Target, a DUF3168 domain-containing protein from Paenibacillaceae: MITDVKAILHAALLGNQALVSLLGGTEIYQLVSPKSETYPRVTYFEVNNRDSFFADDTPIASDIVLQVDIWSKGSTSAIAKEVDRTMKELGYTRTSGADLYEEDTKVYHKALRYRTRIQED

Starting design, a 69-residue minibinder: QNEEESEEEFKKIEKFVDIILELIKEFQPSPEKTQKAYMLYFKMVSTGEFKNKTDDEFKEIIKKIFNAQ

Predicted structure:
């Protein structure tokens, strides 16, 4: 049975009321924001993009790898903490994080990577 | 073995995202340019074009996005 990873992730992030409060709304999107620069916001995507591979021969031991990006005019720390909480509840382990900054727009960007193993019934 | 090919492809795809992050640190692109890079990455994966690019070729493609006016 193949689990819809992105739908589960999206619903779990929206269900974190502390996260939604920190974002000032539901600014959580797959891959890209549909409008011009709204801050703070969260985007996510599946790094290995399993939905794009031909044939359903994905190895059972293949990990699910997700990236969650946070953009904010201020600190990203509280938002990242709530993202971590949600991801841990979903069974993911954070494997890396990057603190990035765009000087001209003064936007802080945190890129978080999470990993878990796919298991079949 | 299709399983070994799939694993190599997953590793390559992960490496491409790491390349984007490395270039973000170097170029400090606007968030709009970062999202363009992610969109290009997804298009290359979905079409299979990533199989025909080396790490260096991908790096140069992303640099062009980050250096565009």

The site consists mainly of target β-strands and adjoining loops. Binder helix 1 lies against target F45, V47, N48, F53 and L100 and pairs acidic side chains with R113 and R115. Helix 2 meets target L31, V32, F45, Q67, D69 and W71. All structures and changes in binding reported here are computed, not measured. Each mutant is compared with the parent sequence, the best design up to that point, and substituted residues always belong to the binder.

The first mutant combines E14M and S46A. E14 rests on target V47 and V65 and forms a salt bridge with R115, while S46 only grazes target N49 and S52. When these substitutions are introduced, the predicted complex is weaker. M14 contacts target V65 and R113 but carries no charge, so the lost salt bridge is a plausible cause.

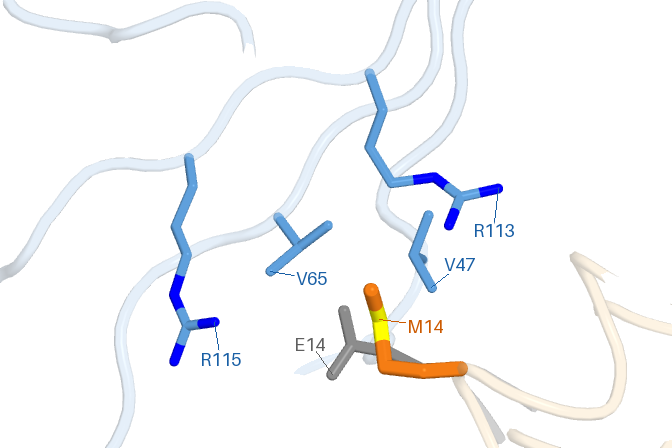
E14M near target V47, V65, R113 and R115, with the old side chain gray, the new one orange and target residues blue. Each close-up shows one of several predicted models, with close polar atoms joined by dashes; the text follows the consensus of the predictions, so the two can differ.

F10A shortens a side chain lying against target N48 and F53, and I24L reshapes one against target L100. The predicted annotation for the pair is affinity-neutral. A10 hardly reaches the target, while L24 keeps its partner. The ring at position 10 appears dispensable in this setting.

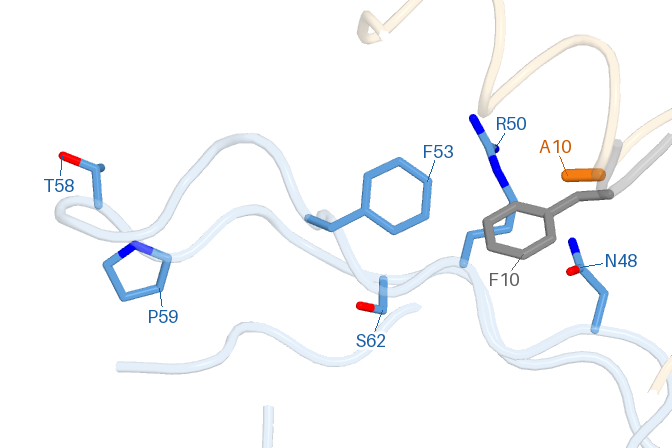
F10A near target N48, R50 and F53.

E14D shortens the acid paired with target R115, and I24M alters the contact with target L100. As for this mutant, the binder is predicted to bind far worse. M24 adds target H109, but D14 forms no salt bridge and helix 1 loses its packing against target F53. Aspartate may be too short to replace glutamate here.

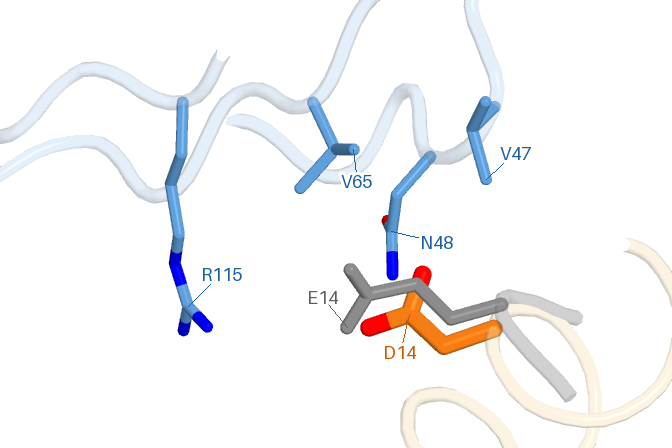
E14D near target V47, N48, V65 and R115.

E14Q neutralizes the same acid, and K25G removes a side chain resting on target L100. In the model, the pair likely disfavors complex formation. Q14 keeps target V47 without the salt bridge, and G25 scarcely meets L100. Both the missing charge and glycine's low helix propensity could contribute.

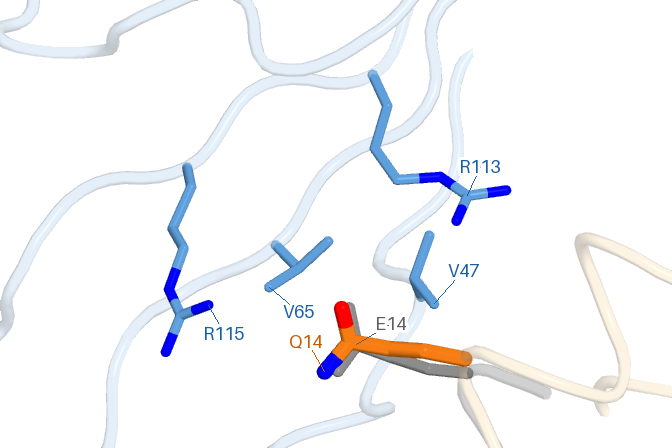
E14Q near target V47, V65, R113 and R115.

E9D changes a residue touching target F53, and Q35S one that contacts target V32 and hydrogen-bonds to the S33 backbone. When both are introduced, the modelled complex is about as tight as before. D9 has no stable partner and S35 keeps only V32, suggesting that the lost contacts matter little.

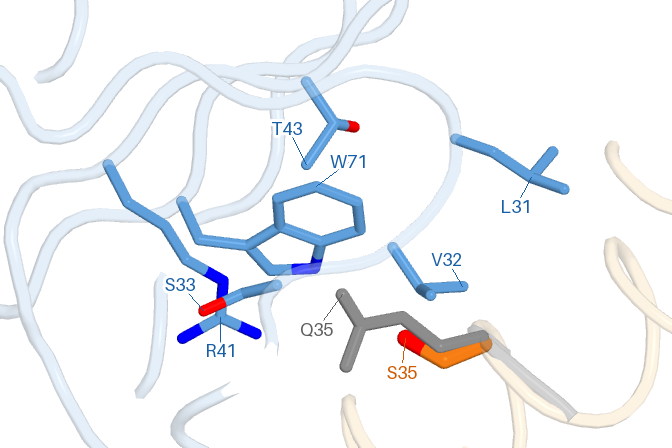
Q35S near target V32, S33 and W71.

I13M replaces a residue packed against target N48 and F53, and S46Q one at the fringe of target N49 and S52. The computed annotation is affinity-enhancing, and this mutant becomes the parent sequence. M13 keeps N48, and Q46 has no stable contact. Packing on target F53 recedes, while binder F10, L21 and M39 gain target R50, A111 and L31, respectively. Binder E14 now pairs with target N48 and R50. The benefit may come from this resettling, though neither substitution can be credited alone.

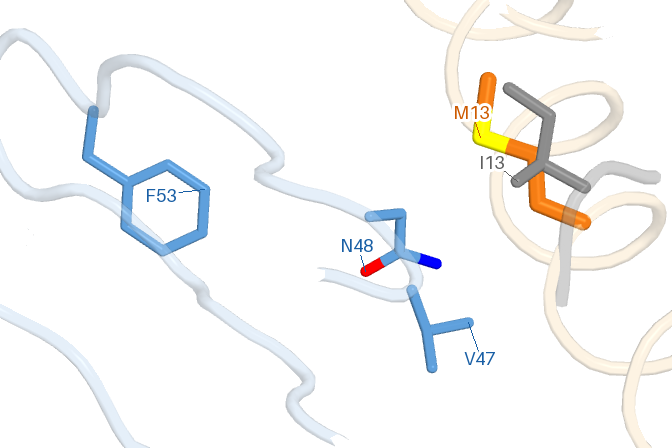
I13M near target V47, N48 and F53.

I24A trims the side chain on target L100, and F42Y adds a hydroxyl to the ring on target L31. With these substitutions, the binder ends up with better predicted binding, and both enter the parent sequence. A24 only brushes L100, Y42 stays on L31, and binder Q35 gains target W71. No hydrogen bond appears for the hydroxyl, and the contacts do not clearly explain the gain.

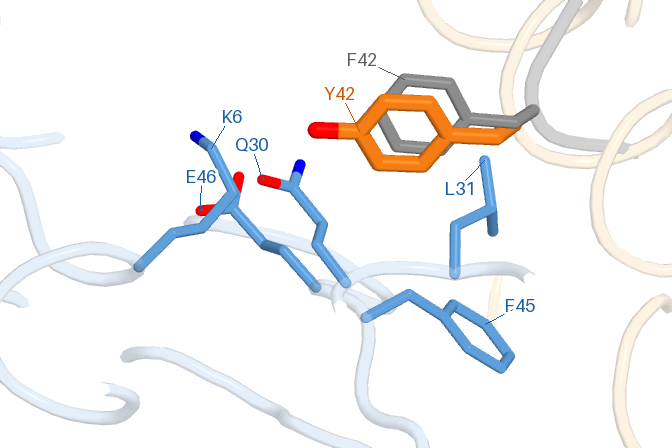
F42Y near target Q30, L31 and F45.

K25A and E32K replace residues touching target L100 and S36, respectively. The pair likely leaves modelled complex formation unaffected. A25 retains little contact with L100, and K32 merely approaches target E37. Both positions seem peripheral.

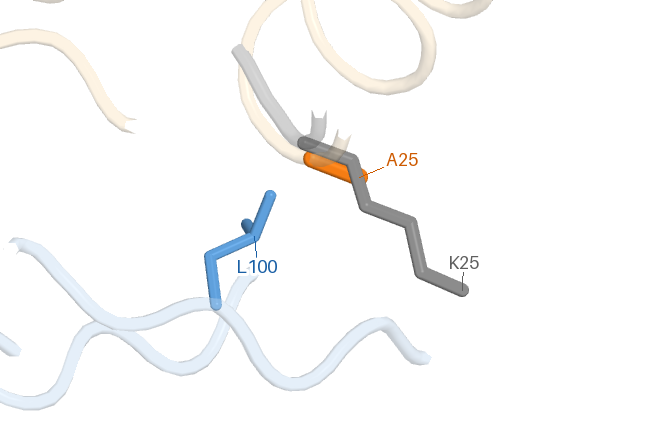
K25A beside target L100.

E14D shortens the residue now bonded to target N48 and R50, and L21A shortens one on target A111. When they are introduced, the complex is predicted to be weaker. D14 trades both interactions for a backbone-mediated hydrogen bond with target R113, and A21 loses A111. Reduced reach at either position could be responsible.

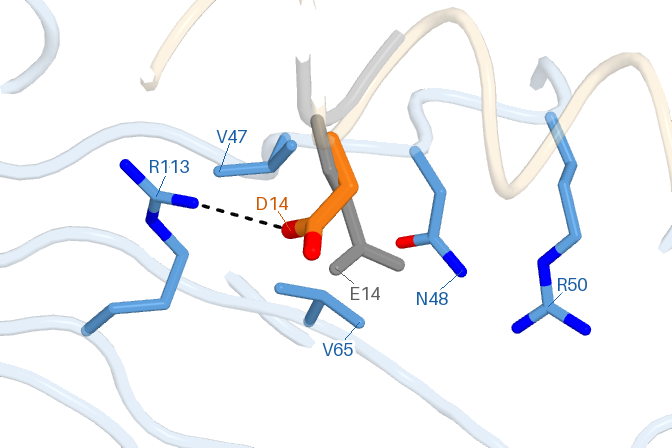
E14D near target N48, R50 and R113.

P29R alters a loop residue skimming target E102, and Y42F restores phenylalanine against target L31. The predicted annotation is affinity-reducing. R29 bonds with target E102 and D104, including a salt bridge to the latter. F42 gains target F45 as binder Y41 loses it. This exchange, the missing hydroxyl or a looser loop may outweigh the added polar contacts.

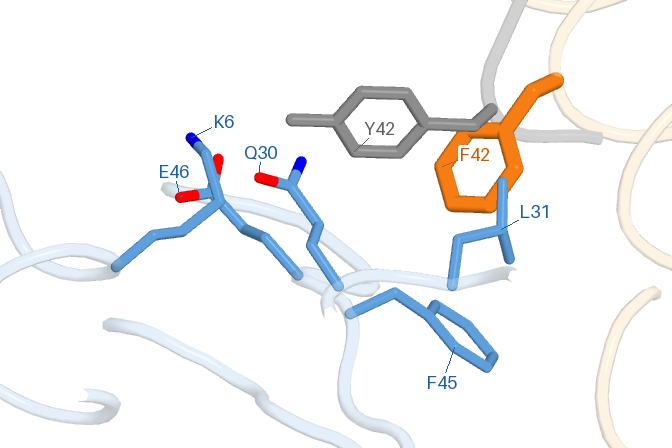
Y42F near target Q30, L31 and F45.

M13F enlarges a residue on target N48, and E14A removes the acid bonded to target N48 and R50. As for this pair, the binder is expected to bind worse. F13 adds target V47, but A14 makes little contact and binder E7 also loses its salt bridge to R50. The extra packing apparently cannot replace these polar interactions.

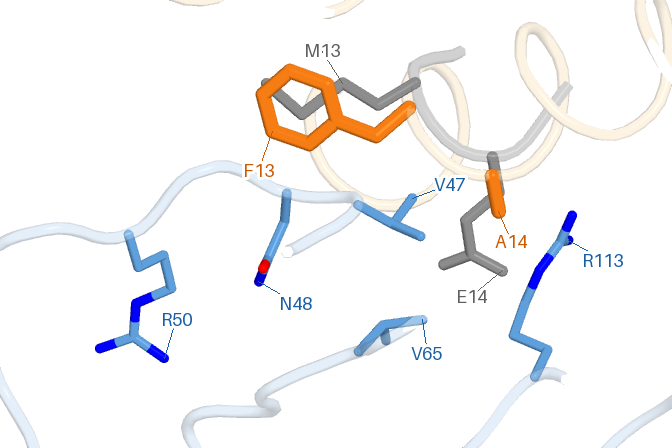
M13F and E14A near target V47, N48 and R50.

F10L replaces the ring lying along target N48, N49 and R50, and K15R changes a residue with no stable target contact. Together they likely leave predicted complex formation unaffected. L10 contacts target N48 and V65, and R15 stays unengaged. The salt bridges to target R50 disappear, but binder E14 pairs with target R113 and R115, which may compensate.

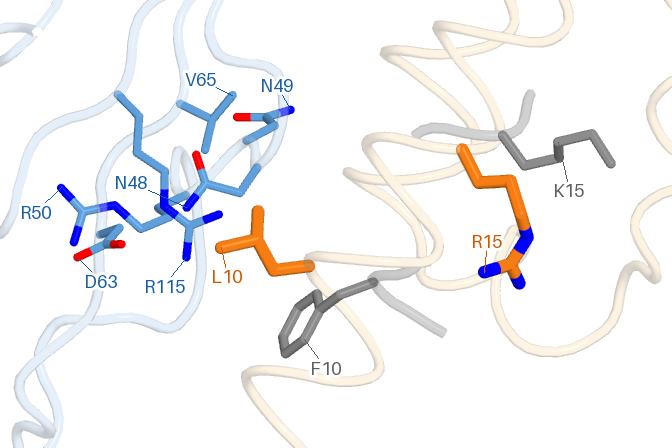
F10L and K15R with target N48, R50, V65 and R115.

M13L alters the contact with target N48, and E14K reverses the charge facing target R50. When both are introduced, the computed complex is far weaker. The binder cannot be placed reliably, so its contacts are unknown. Repulsion between K14 and the nearby target arginines is a reasonable inference.

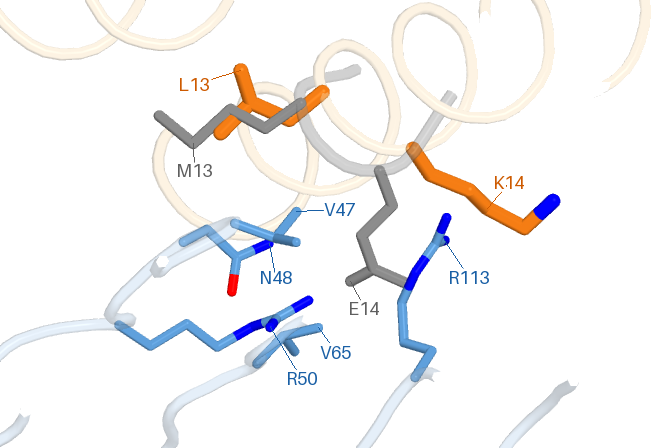
M13L and E14K overlaid on the parent pose, near target N48, R50 and R113.

F10W enlarges the ring on target N48, N49 and R50, and A24M extends a residue just short of target L100. The modelled annotation is affinity-reducing. W10 meets target N48, R50 and S62, and M24 meets L100 and H109. Binder E14 shifts to target R115 as the R50 salt bridges vanish. A similar shift is tolerated in the F10L mutant, so bulk at either position may be the difference.

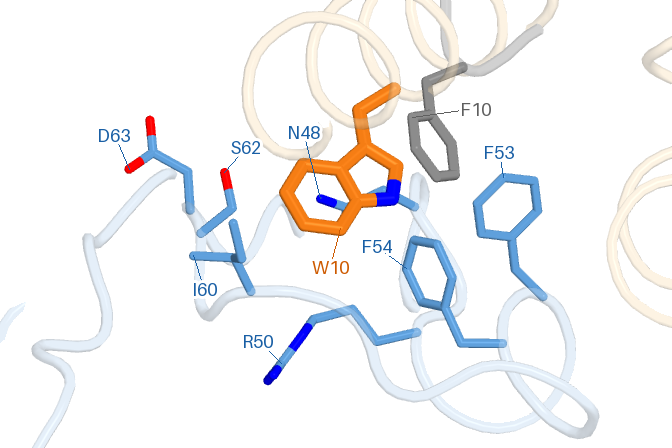
F10W near target N48, R50 and S62.

D18K reverses the charge paired with target R113, and Y41E replaces a tyrosine that rests on target F45 and hydrogen-bonds to the V47 backbone. Here the binder ends up with far worse predicted binding. K18 hardly touches R113, and E41 has no stable partner. Losing a salt bridge and an aromatic contact together probably accounts for the drop.

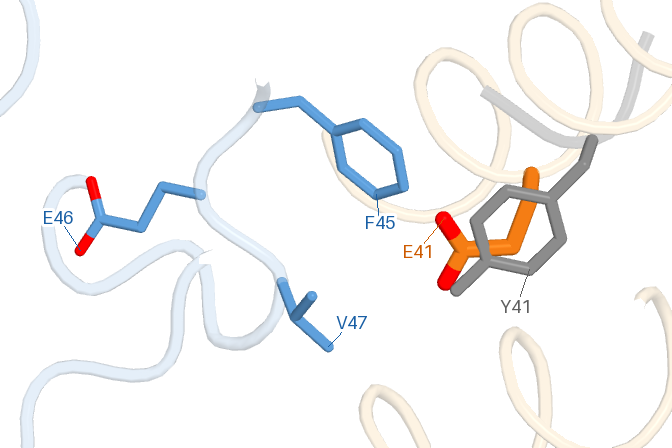
Y41E near target F45, E46 and V47.

P31K changes a residue on target W71 and V107, and Y38H one that lies on target F45 and hydrogen-bonds to Q67 and D69. By prediction, the pair likely has little effect on complex formation. K31 contacts target Y39, W71 and the like-charged R41, while H38 keeps only F45. The tyrosine's hydrogen bonds seem dispensable, unless new contacts offset their loss.

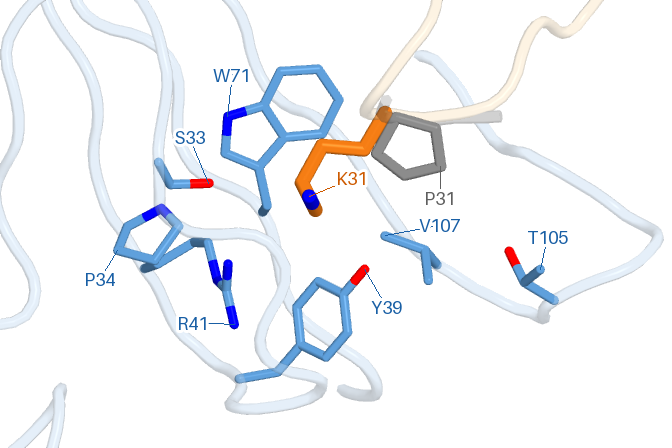
P31K near target Y39, R41, W71 and V107.

E14F and D18W put aromatic rings in place of the acids paired with target R50 and R113. When they are introduced, the predicted complex is much weaker. No reliable binding geometry emerges, plausibly because bulky neutral rings cannot balance the arginines' charge.

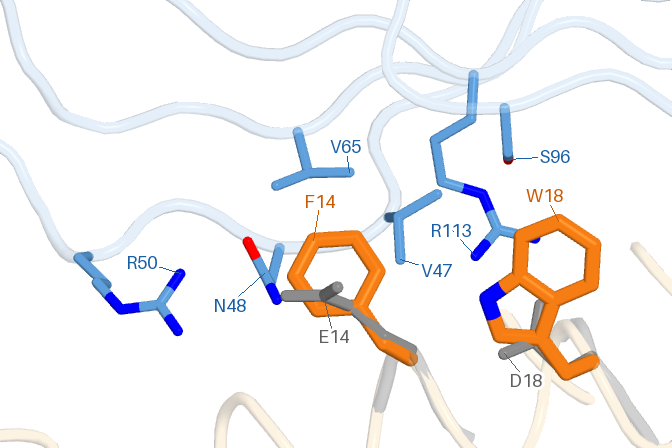
E14F and D18W overlaid on the parent pose, near target N48, R50 and R113.

E14K and D18L replace the same salt-bridging acids with a cation and an aliphatic residue. The computed annotation is strongly affinity-reducing. The binder's placement is again uncertain, consistent with this basic patch needing acidic partners.

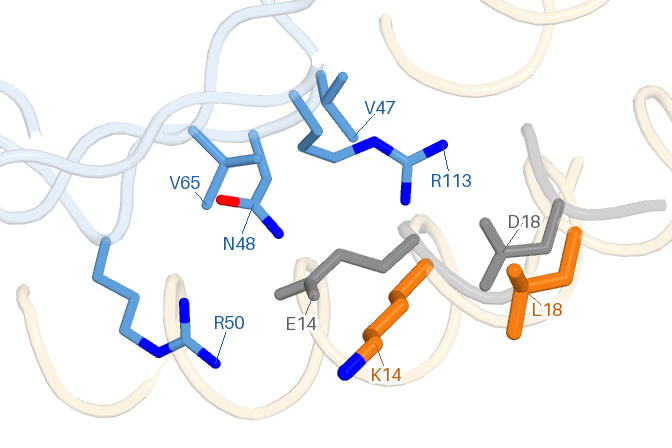
E14K and D18L overlaid on the parent pose, near target N48, R50 and R113.

A24S adds a hydroxyl at the edge of target L100, and Y41R replaces the tyrosine engaging target F45 and V47. As for this mutant, the binder is predicted to bind worse. S24 contacts L100. Binder R41 hydrogen-bonds to the backbone of target E46 and V47 but loses F45, suggesting that such bonds do not replace aromatic packing.

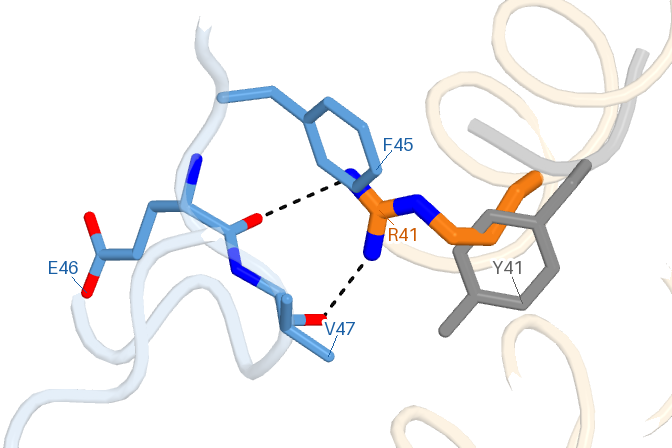
Y41R near target F45, E46 and V47.

The best design carries I13M, I24A, F42Y and S46Q, has a confidently modelled interface, and is predicted to bind far better than the start.

Final sequence: QNEEESEEEFKKMEKFVDIILELAKEFQPSPEKTQKAYMLYYKMVQTGEFKNKTDDEFKEIIKKIFNAQ

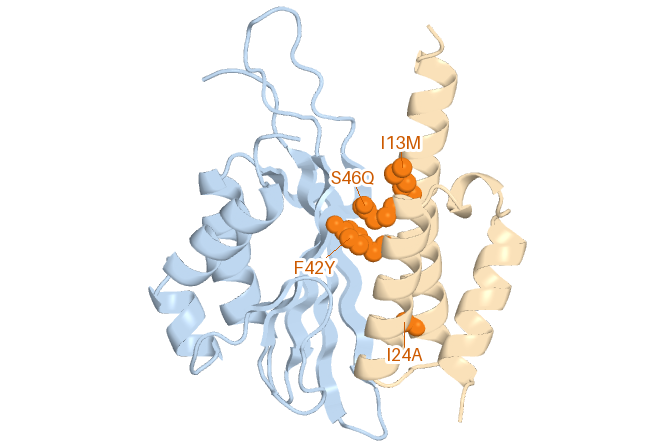
The final complex, with the target pale blue, the binder pale orange and the substituted side chains as orange spheres.

The predictions favor a binder whose first helix presents acids to target R50, R113 and R115. Glutamate at position 14 has the strongest support, since every mutant lacking it fares worse, even with aspartate or glutamine. Aspartate at 18 and tyrosine at 41, the latter on target F45, also appear to carry the interface, alongside nonpolar packing from binder V17, L21 and M39. Because all substitutions come in pairs, these assignments remain inferences.

The models also favor binder M13 with Q46 and A24 with Y42, and tolerate smaller residues at 10 and some change at 25, 31, 32, 35 and 38. They argue against neutral or positive residues at 14 and 18, charged residues at 41, and combining tryptophan at 10 with methionine at 24.